The target is nucleoside-diphosphate kinase from Alphaproteobacteria.

Target sequence: MSVAFRREDDDAHKEPEYELPIPVGPNLVTERGLELIAGKEAELKAAMAQARDEEARKKLAREHRYWATQHATAQIAEAPAEGEAGIGSRVTIRRNGRTQSFRIVGHDEADPAAELLAFTAPLARAVMGAMAGELVDFGGQAESVEILSVD

Starting binder sequence: MELTEYDEYMIRKAAEKYDPKEYVKAVYLQSPAGILSEEELKEIVKKNGKDPEKIIKLIKEKQ

In silico complex, binder last:
Amino acid sequence: MSVAFRREDDDAHKEPEYELPIPVGPNLVTERGLELIAGKEAELKAAMAQARDEEARKKLAREHRYWATQHATAQIAEAPAEGEAGIGSRVTIRRNGRTQSFRIVGHDEADPAAELLAFTAPLARAVMGAMAGELVDFGGQAESVEILSVD
Amino acid sequence: MELTEYDEYMIRKAAEKYDPKEYVKAVYLQSPAGILSEEELKEIVKKNGKDPEKIIKLIKEKQ
Repeated sequence: MSVAFRREDDDAHKEPEYELPIPVGPNLVTERGLELIAGKEAELKAAMAQARDEEARKKLAREHRYWATQHATAQIAEAPAEGEAGIGSRVTIRRNGRTQSFRIVGHDEADPAAELLAFTAPLARAVMGAMAGELVDFGGQAESVEILSVD
Repeated sequence: MELTEYDEYMIRKAAEKYDPKEYVKAVYLQSPAGILSEEELKEIVKKNGKDPEKIIKLIKEKQ
């Protein structure tokens, strides 16, 4: 009997068992972000209890471990000083002749297309702590972003 | 500034979530500053579609 082992199948089998990546650094969140995280963890725990086969349960457990970690490490960010950009702020900027707005939030709340930017995103880091009227560096260009408002 | 495993994950997930125009915006705002411009990303997506592996490869090649 020849060996029926298929090496590529073994490699593909390992991919579903990798952990979801965890953001580096402190897990700062808004109050709404904490609610989102807690809800995701509870939802996945319930789905795991209802899963009928081992592979479905393993996939849900992997996702649940991510959200359980995020829930356990979540720290509600302190409100920024008045007029300063921080987690929870809505910041309006001018860059390259364009005006744009976004709100600075935690990793798990982020939705860049909806203008919700994680506090670790490069643009959010560039404006962190800035006040209206300031110019900040971004994209390797000095004073390339003007802060128009911080709410 | 290096592309993290989390950044790669988010670039891949954005392709599943957003239409091409929104995808460009999401990738640009999530990727390290100065590596690919929004205009470069628009051209990549126009030419190749939402191809996160190509985008990740290009970012890594420029780091």

All structures and outcomes here are computed, not measured, so real binding may differ.

Round 1. What happens when the starting binder takes Tyr9→Ile in its first helix, with Ala26→Lys and Leu29→Phe in its second?

Result: A predicted loss. Originally, binder Tyr9 rests against target Leu20 and Pro21, Ala26 against target Pro112, and Leu29 against target Leu117. The variant cannot be placed reliably on the target. Reshaping these nonpolar contacts together may spoil the fit, and the starting design remains the incumbent.

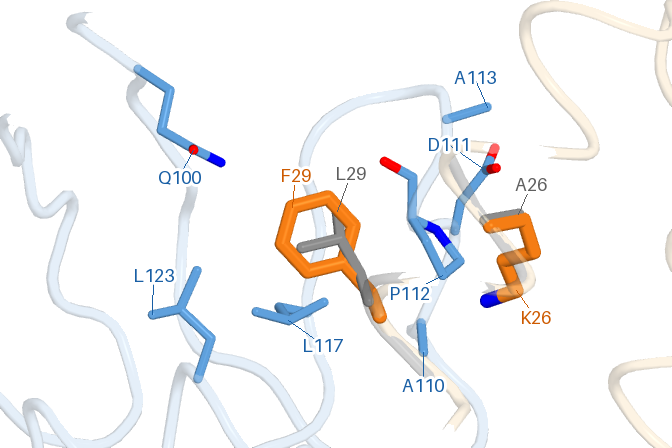
Leu29→Phe and Ala26→Lys overlaid on the earlier pose near target Pro112 and Leu117, with old side chains gray, new ones orange and target residues blue. Here and below, any dashes link polar atoms that lie close in one sampled model; the discussion ignores those that don't recur across predictions.

Round 2. How does the binder fare with Asp19→Thr and Gly34→Ala in its loops, plus Ser31→Phe in the second helix?

Result: It outperforms the incumbent in silico. Binder Ala34 settles against target Gly139, which glycine only grazed, so the added methyl may improve packing. Phe31, like the serine, just brushes target Pro122, and position 19 has no lasting contact. Elsewhere, binder Met1 gains contact with target Arg125, and Tyr6 with target Ile22. Credit cannot be divided among the substitutions, and all three carry forward.

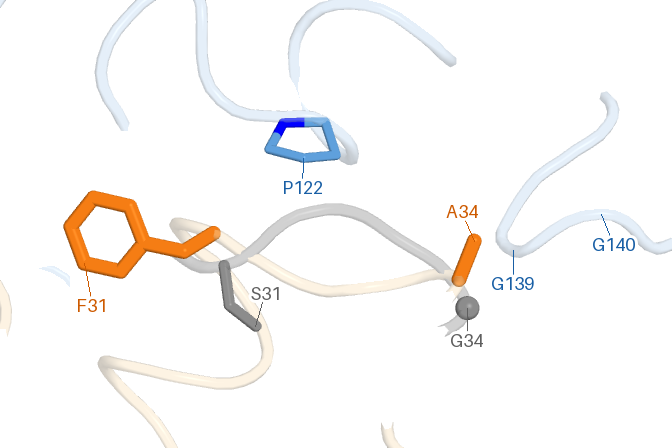
Gly34→Ala and Ser31→Phe beside target Pro122, Gly139 and Gly140.

Round 3. What do Ile59→Leu and Lys60→Arg do in the binder's fourth helix?

Result: The pair is computed to be unfavorable and is dropped. Neither position engages the target before or after, and binder Glu5 even gains packing against target Pro21. The contacts do not explain this loss.

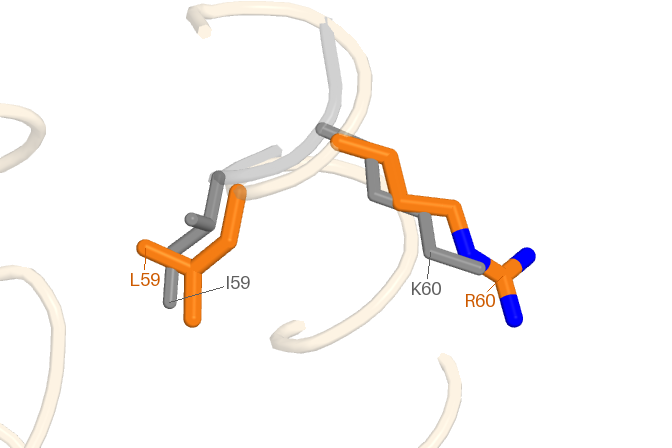
Ile59→Leu and Lys60→Arg, with no target residue near enough to show.

Round 4. Does the binder gain or lose from Tyr6→Arg in the first helix, Tyr28→Phe in the second and Lys60→Arg in the fourth?

Result: It is predicted to bind worse, so the incumbent stays. Binder Tyr6 lies along target Pro21, Ile22 and Pro23. Arginine keeps both prolines and hydrogen-bonds to target Tyr66 and the Pro21 backbone, but gives up Ile22. Without its hydroxyl, binder residue 28 loses a hydrogen bond to target Arg95. Met1 also leaves target Arg125, while position 60 remains unengaged. The new hydrogen bonds apparently do not repay these losses.

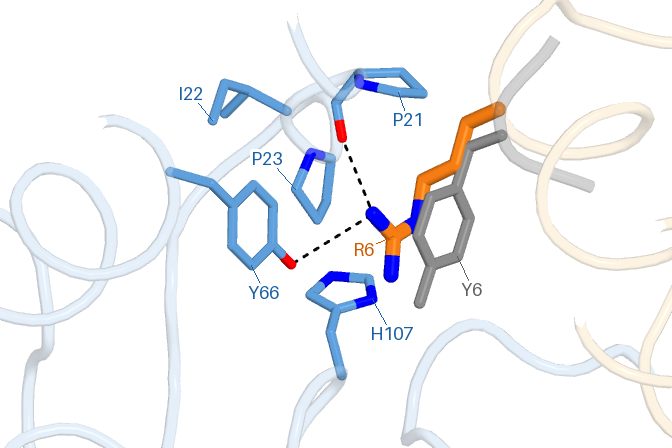
Tyr6→Arg among target Pro21, Ile22, Pro23 and Tyr66.

Round 5. What follows from Tyr9→Ile together with Leu29→Ile?

Result: A large predicted loss, and neither is kept. Binder Tyr9 covered target Leu20 and Pro21, and Leu29 met target Leu117; the variant has no dependable placement. Isoleucine is also nonpolar, but it branches close to the backbone and may fit these helical sites poorly.

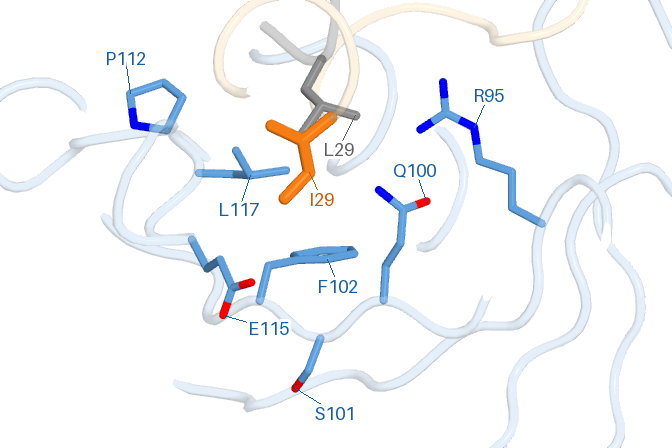
Leu29→Ile near target Arg95, Pro112 and Leu117.

Round 6. What comes of Met10→Ile in the first helix and Thr19→Asp, which restores the starting loop residue?

Result: The variant underperforms in silico and is set aside. Neither position holds a steady contact in either form, and binder Glu5 gains packing on target Pro21. The interface offers no clear reason for the outcome.

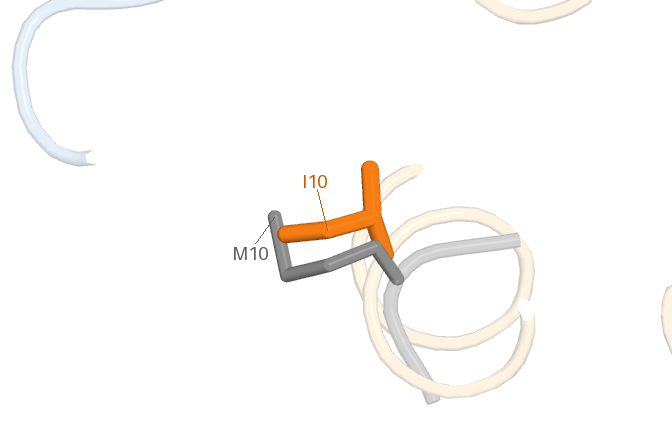
Met10→Ile, with no target residue within drawing range.

Round 7. How do Glu5→Leu, Tyr18→Lys and Ala26→Trp affect the binder?

Result: It is predicted to bind far worse, leaving the incumbent in place. Binder Glu5 only skimmed target Pro21, but loop residue Tyr18 hydrogen-bonded to target Asp111 and leaned on target Ala113, while Ala26 sat against target Pro112. No trustworthy arrangement emerges for the variant. Lysine might complement the aspartate's charge, yet lacks the ring's flat surface, and tryptophan may be too bulky for an alanine's space.

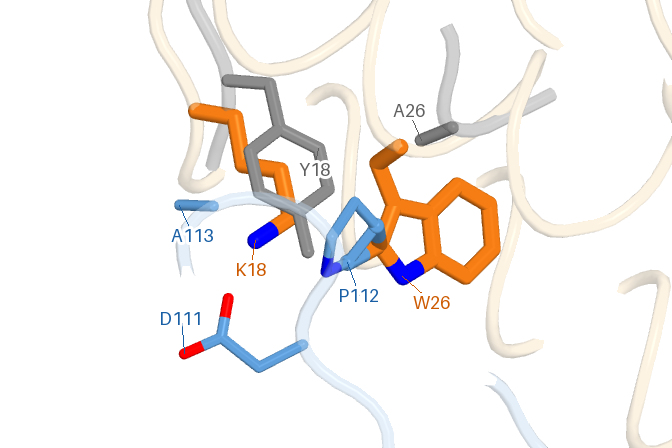
Tyr18→Lys and Ala26→Trp by target Asp111, Pro112 and Ala113.

Round 8. What is the effect of Glu22→Arg and Phe31→Trp in the second helix, with Ala34→Gly just beyond it?

Result: The set is computed to be strongly unfavorable and is discarded. Binder Glu22 touched target Ala113, Ala34 met target Gly139, and Phe31 grazed target Pro122. The variant's position is uncertain, so the charge reversal, the larger ring and the missing methyl all remain possible causes.

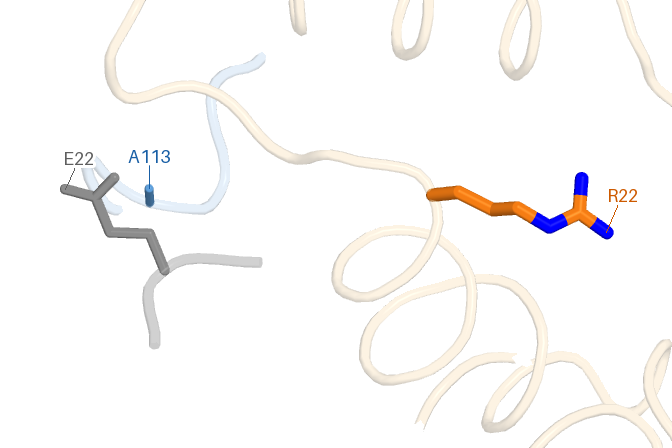
Glu22→Arg superimposed on the earlier pose beside target Ala113.

Round 9. Where do Tyr18→Leu and Phe31→Asp lead?

Result: To a large predicted loss, with the incumbent unchanged. The variant finds no convincing seat on the target. Leucine cannot reproduce binder Tyr18's hydrogen bond to target Asp111, and aspartate brings a charge to a site bordering the target's nonpolar Pro122. Either could contribute.

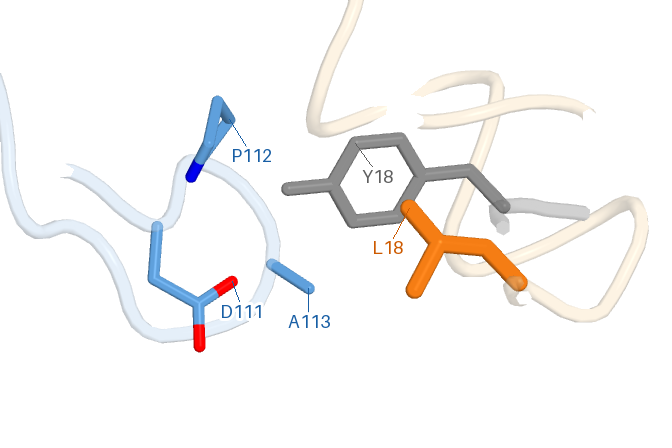
Tyr18→Leu next to target Asp111, Pro112 and Ala113.

Round 10. What if the binder takes Tyr6→Asn and Tyr18→Phe?

Result: It underperforms by a wide margin in silico, and both are dropped. Its bound arrangement is unresolved. Phenylalanine retains the ring that met target Ala113 but lacks the hydroxyl for target Asp111, while small, polar asparagine offers less surface to target Pro21, Ile22 and Pro23. Tyr18 again looks important, though it has not been changed alone.

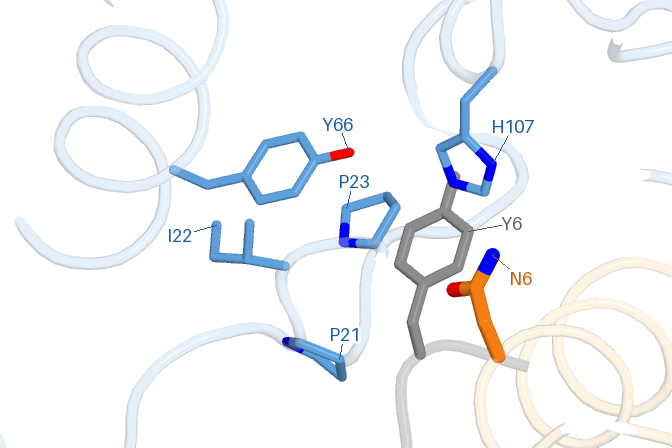
Tyr6→Asn facing target Pro21, Ile22 and Pro23.

Round 11. How does Tyr9→Ile perform alongside Lys25→Leu in the second helix?

Result: Predicted binding is much worse, and the incumbent holds. Binder Lys25 only lightly touched target Pro112 and Glu115, whereas Tyr9 lay against target Leu20 and Pro21. As with both earlier Ile9 variants, no reliable complex emerges. This casts suspicion on the shared substitution, although removing a positive charge near target Glu115 may also matter.

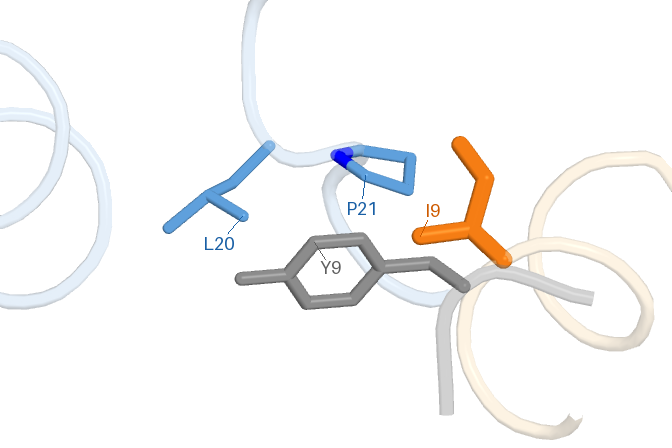
Tyr9→Ile beside target Leu20 and Pro21.

Round 12. What about Tyr9→Leu combined with Phe31→Arg?

Result: A predicted loss, so neither carries forward. Binder Leu9 keeps target Pro21 but loses target Leu20, suggesting that tyrosine's broad ring spans the pair better. Arg31 merely skirts target Thr120 and Pro122, adding little to phenylalanine's faint contact.

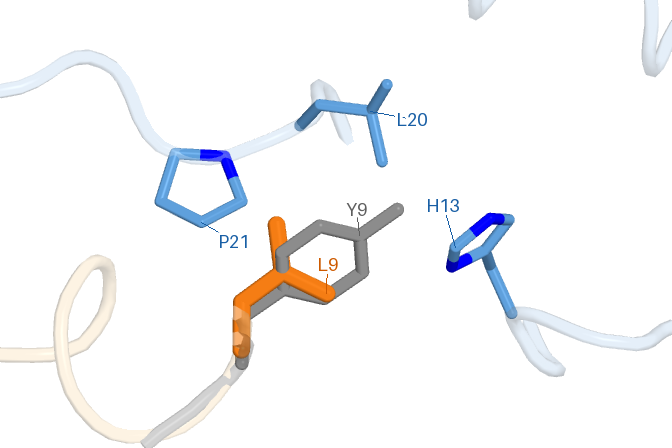
Tyr9→Leu with target His13, Leu20 and Pro21.

Round 13. How does the binder respond to Lys25→Arg, Ala26→Lys and Phe31→Trp, all in its second helix?

Result: The combination is computed to be highly unfavorable and is not retained. Of the original residues, only binder Ala26 was well packed, against target Pro112, and the variant cannot be positioned with confidence. Every enlargement of residue 26 has accompanied a loss, which suggests limited room, though other substitutions always came along.

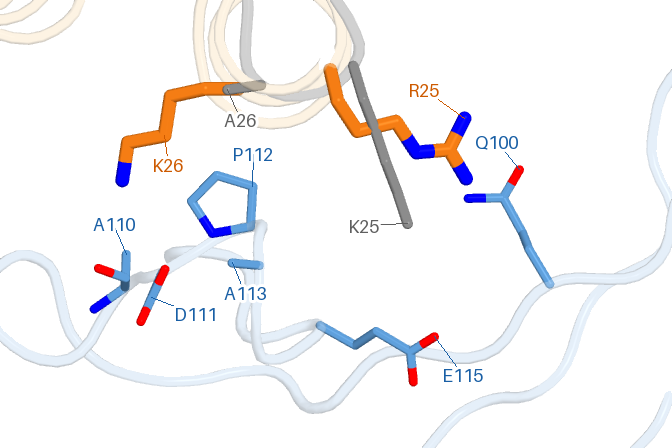
Ala26→Lys and Lys25→Arg near target Pro112, Ala113 and Glu115.

Round 14. What do Phe31→Pro and Ala34→Leu bring?

Result: The variant is predicted to bind worse, and the incumbent stands. Both new binder residues press against target Pro122, which Phe31 hardly reached. However, residue 34 leaves target Gly139, and Met1 loses target Arg125. Those losses, or strain from proline in a helix, may outweigh the new packing.

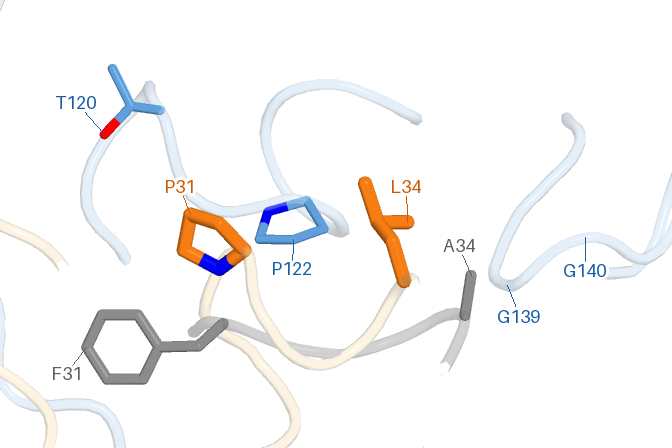
Ala34→Leu and Phe31→Pro around target Thr120, Pro122 and Gly139.

Round 15. What happens with Pro20→Glu and Pro32→Leu, at opposite ends of the binder's second helix?

Result: A large predicted gain, and this variant becomes the incumbent. Neither position has a steady target contact before or after. Elsewhere, binder Lys25 and Ala26 gain packing against target Ala113, and the Ala33 backbone gains a hydrogen bond to target Arg95, while Lys17 loses its salt bridge to target Asp111. Proline restricts backbone geometry, so replacing one or both may let the helix and following loop sit better.

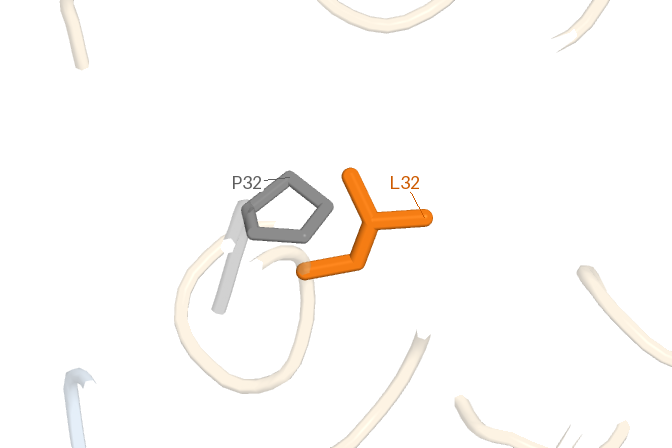
Pro32→Leu, with no target residue close enough to appear.

Round 16. How do Glu5→Ala in the first helix and Ala33→Asp in the loop after the second turn out?

Result: They underperform in silico and are dropped. Binder residue 5 still meets target Pro21, and residue 33 still meets target Phe138. Asp33 forms a salt bridge with target Arg95 in place of the backbone hydrogen bond, but binder Tyr28 loses its own bond to that arginine, and Gln30 loses target Pro112. A new charge pair may cost more than it adds when neighboring contacts are disturbed.

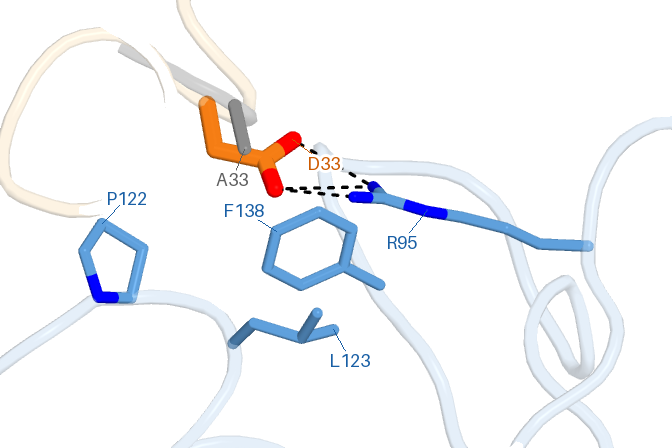
Ala33→Asp near target Arg95 and Phe138.

Round 17. What results from Ile35→Gly in that same loop and Glu38→Lys in the third helix?

Result: The variant is predicted to bind far worse, so the incumbent remains. Neither site holds a steady target contact in either design, yet binder Ala33 loses its backbone bond to target Arg95, and Ala34 comes away from target Phe138. Flexible glycine may loosen the loop that presents them, though the charge reversal cannot be excluded.

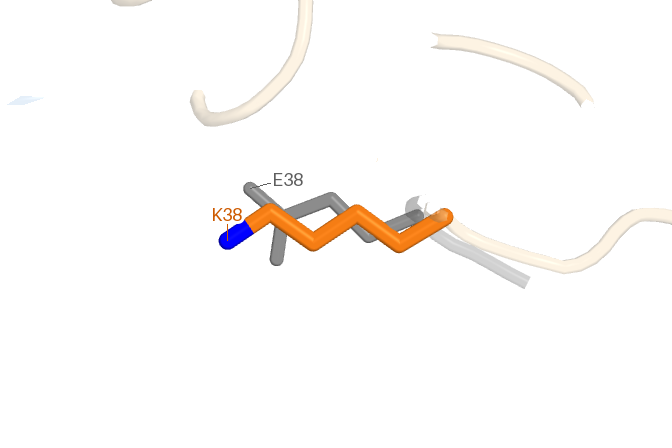
Glu38→Lys, with no target residue nearby to draw.

Round 18. What is the outcome of Glu2→Lys near the binder's amino terminus, Ile35→Gly, and Lys62→Tyr in the fourth helix?

Result: A large predicted loss, and none is kept. These binder positions had no persistent target contacts, and the variant's placement is too uncertain to interpret. Gly35 is shared with the previous round, which fits a supporting role for isoleucine without proving it.

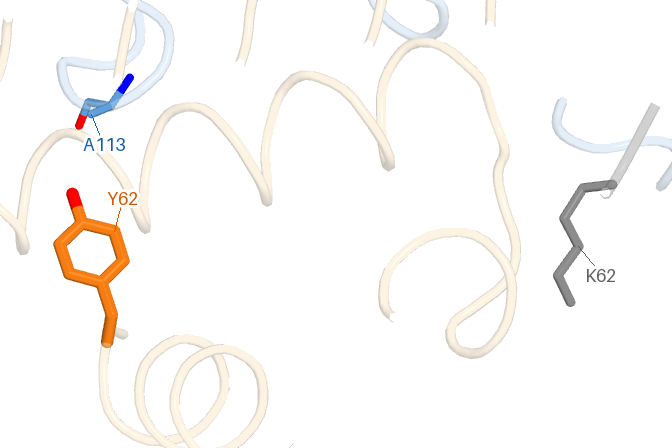
Lys62→Tyr overlaid on the earlier pose, with target Ala113.

Round 19. How does the binder fare with Ala33→Pro and Ile35→Gly together?

Result: The pair is computed to be strongly unfavorable and is rejected. Binder residue 33 loses both target Arg95 and Phe138, while position 35 stays out of contact. The binder shifts, separating its Lys25 and Ala26 from target Ala113 and its Gln30 from target Ala121. The loop's shape thus seems to influence how the adjoining helix sits.

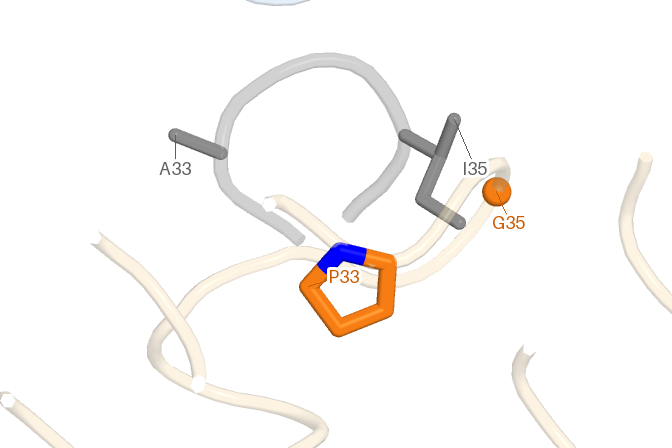
Ala33→Pro and Ile35→Gly, with the old binder laid onto the new pose and no target residue in range.

The best design overall is the incumbent from round 15, predicted to bind far better than the start and with a confidently modelled interface. It carries Asp19→Thr, Pro20→Glu, Ser31→Phe, Pro32→Leu and Gly34→Ala.

Final binder sequence: MELTEYDEYMIRKAAEKYTEKEYVKAVYLQFLAAILSEEELKEIVKKNGKDPEKIIKLIKEKQ

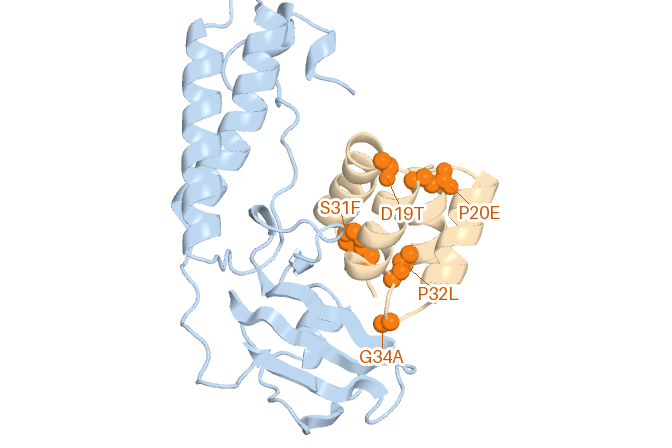
The final complex, with the target pale blue, the binder pale orange and side chains that differ from the start as orange spheres.

The predictions favor a binder whose first helix lays broad aromatic side chains, Tyr6 and Tyr9, across the target's nonpolar stretch from Leu20 to Pro23. Binder Tyr18 supplies both a ring for target Ala113 and a hydroxyl for target Asp111.

Along the second helix, they favor small Ala26 against target Pro112 and Ala113, and nonpolar Leu29 against target Pro112 and Leu117. Polar binder residues surround this patch: Glu22 touches target Ala113, Lys25 pairs with target Glu115 and bonds to the Ala113 backbone, and Gln30 bonds to the backbone of target Ala118. Target Arg95 is held by the binder's Tyr28 hydroxyl and Ala33 backbone, while small Ala33 and Ala34 rest on target Phe138. Away from direct contact, the predictions favor Glu20 and Leu32 together over prolines, and keeping Ile35.

They disfavor designs that replace the interface tyrosines, enlarge residue 26, put aspartate or proline at 33, or put glycine at 35. Because substitutions always came in groups, each of these preferences is an inference, best supported where the same position recurs across several predicted losses.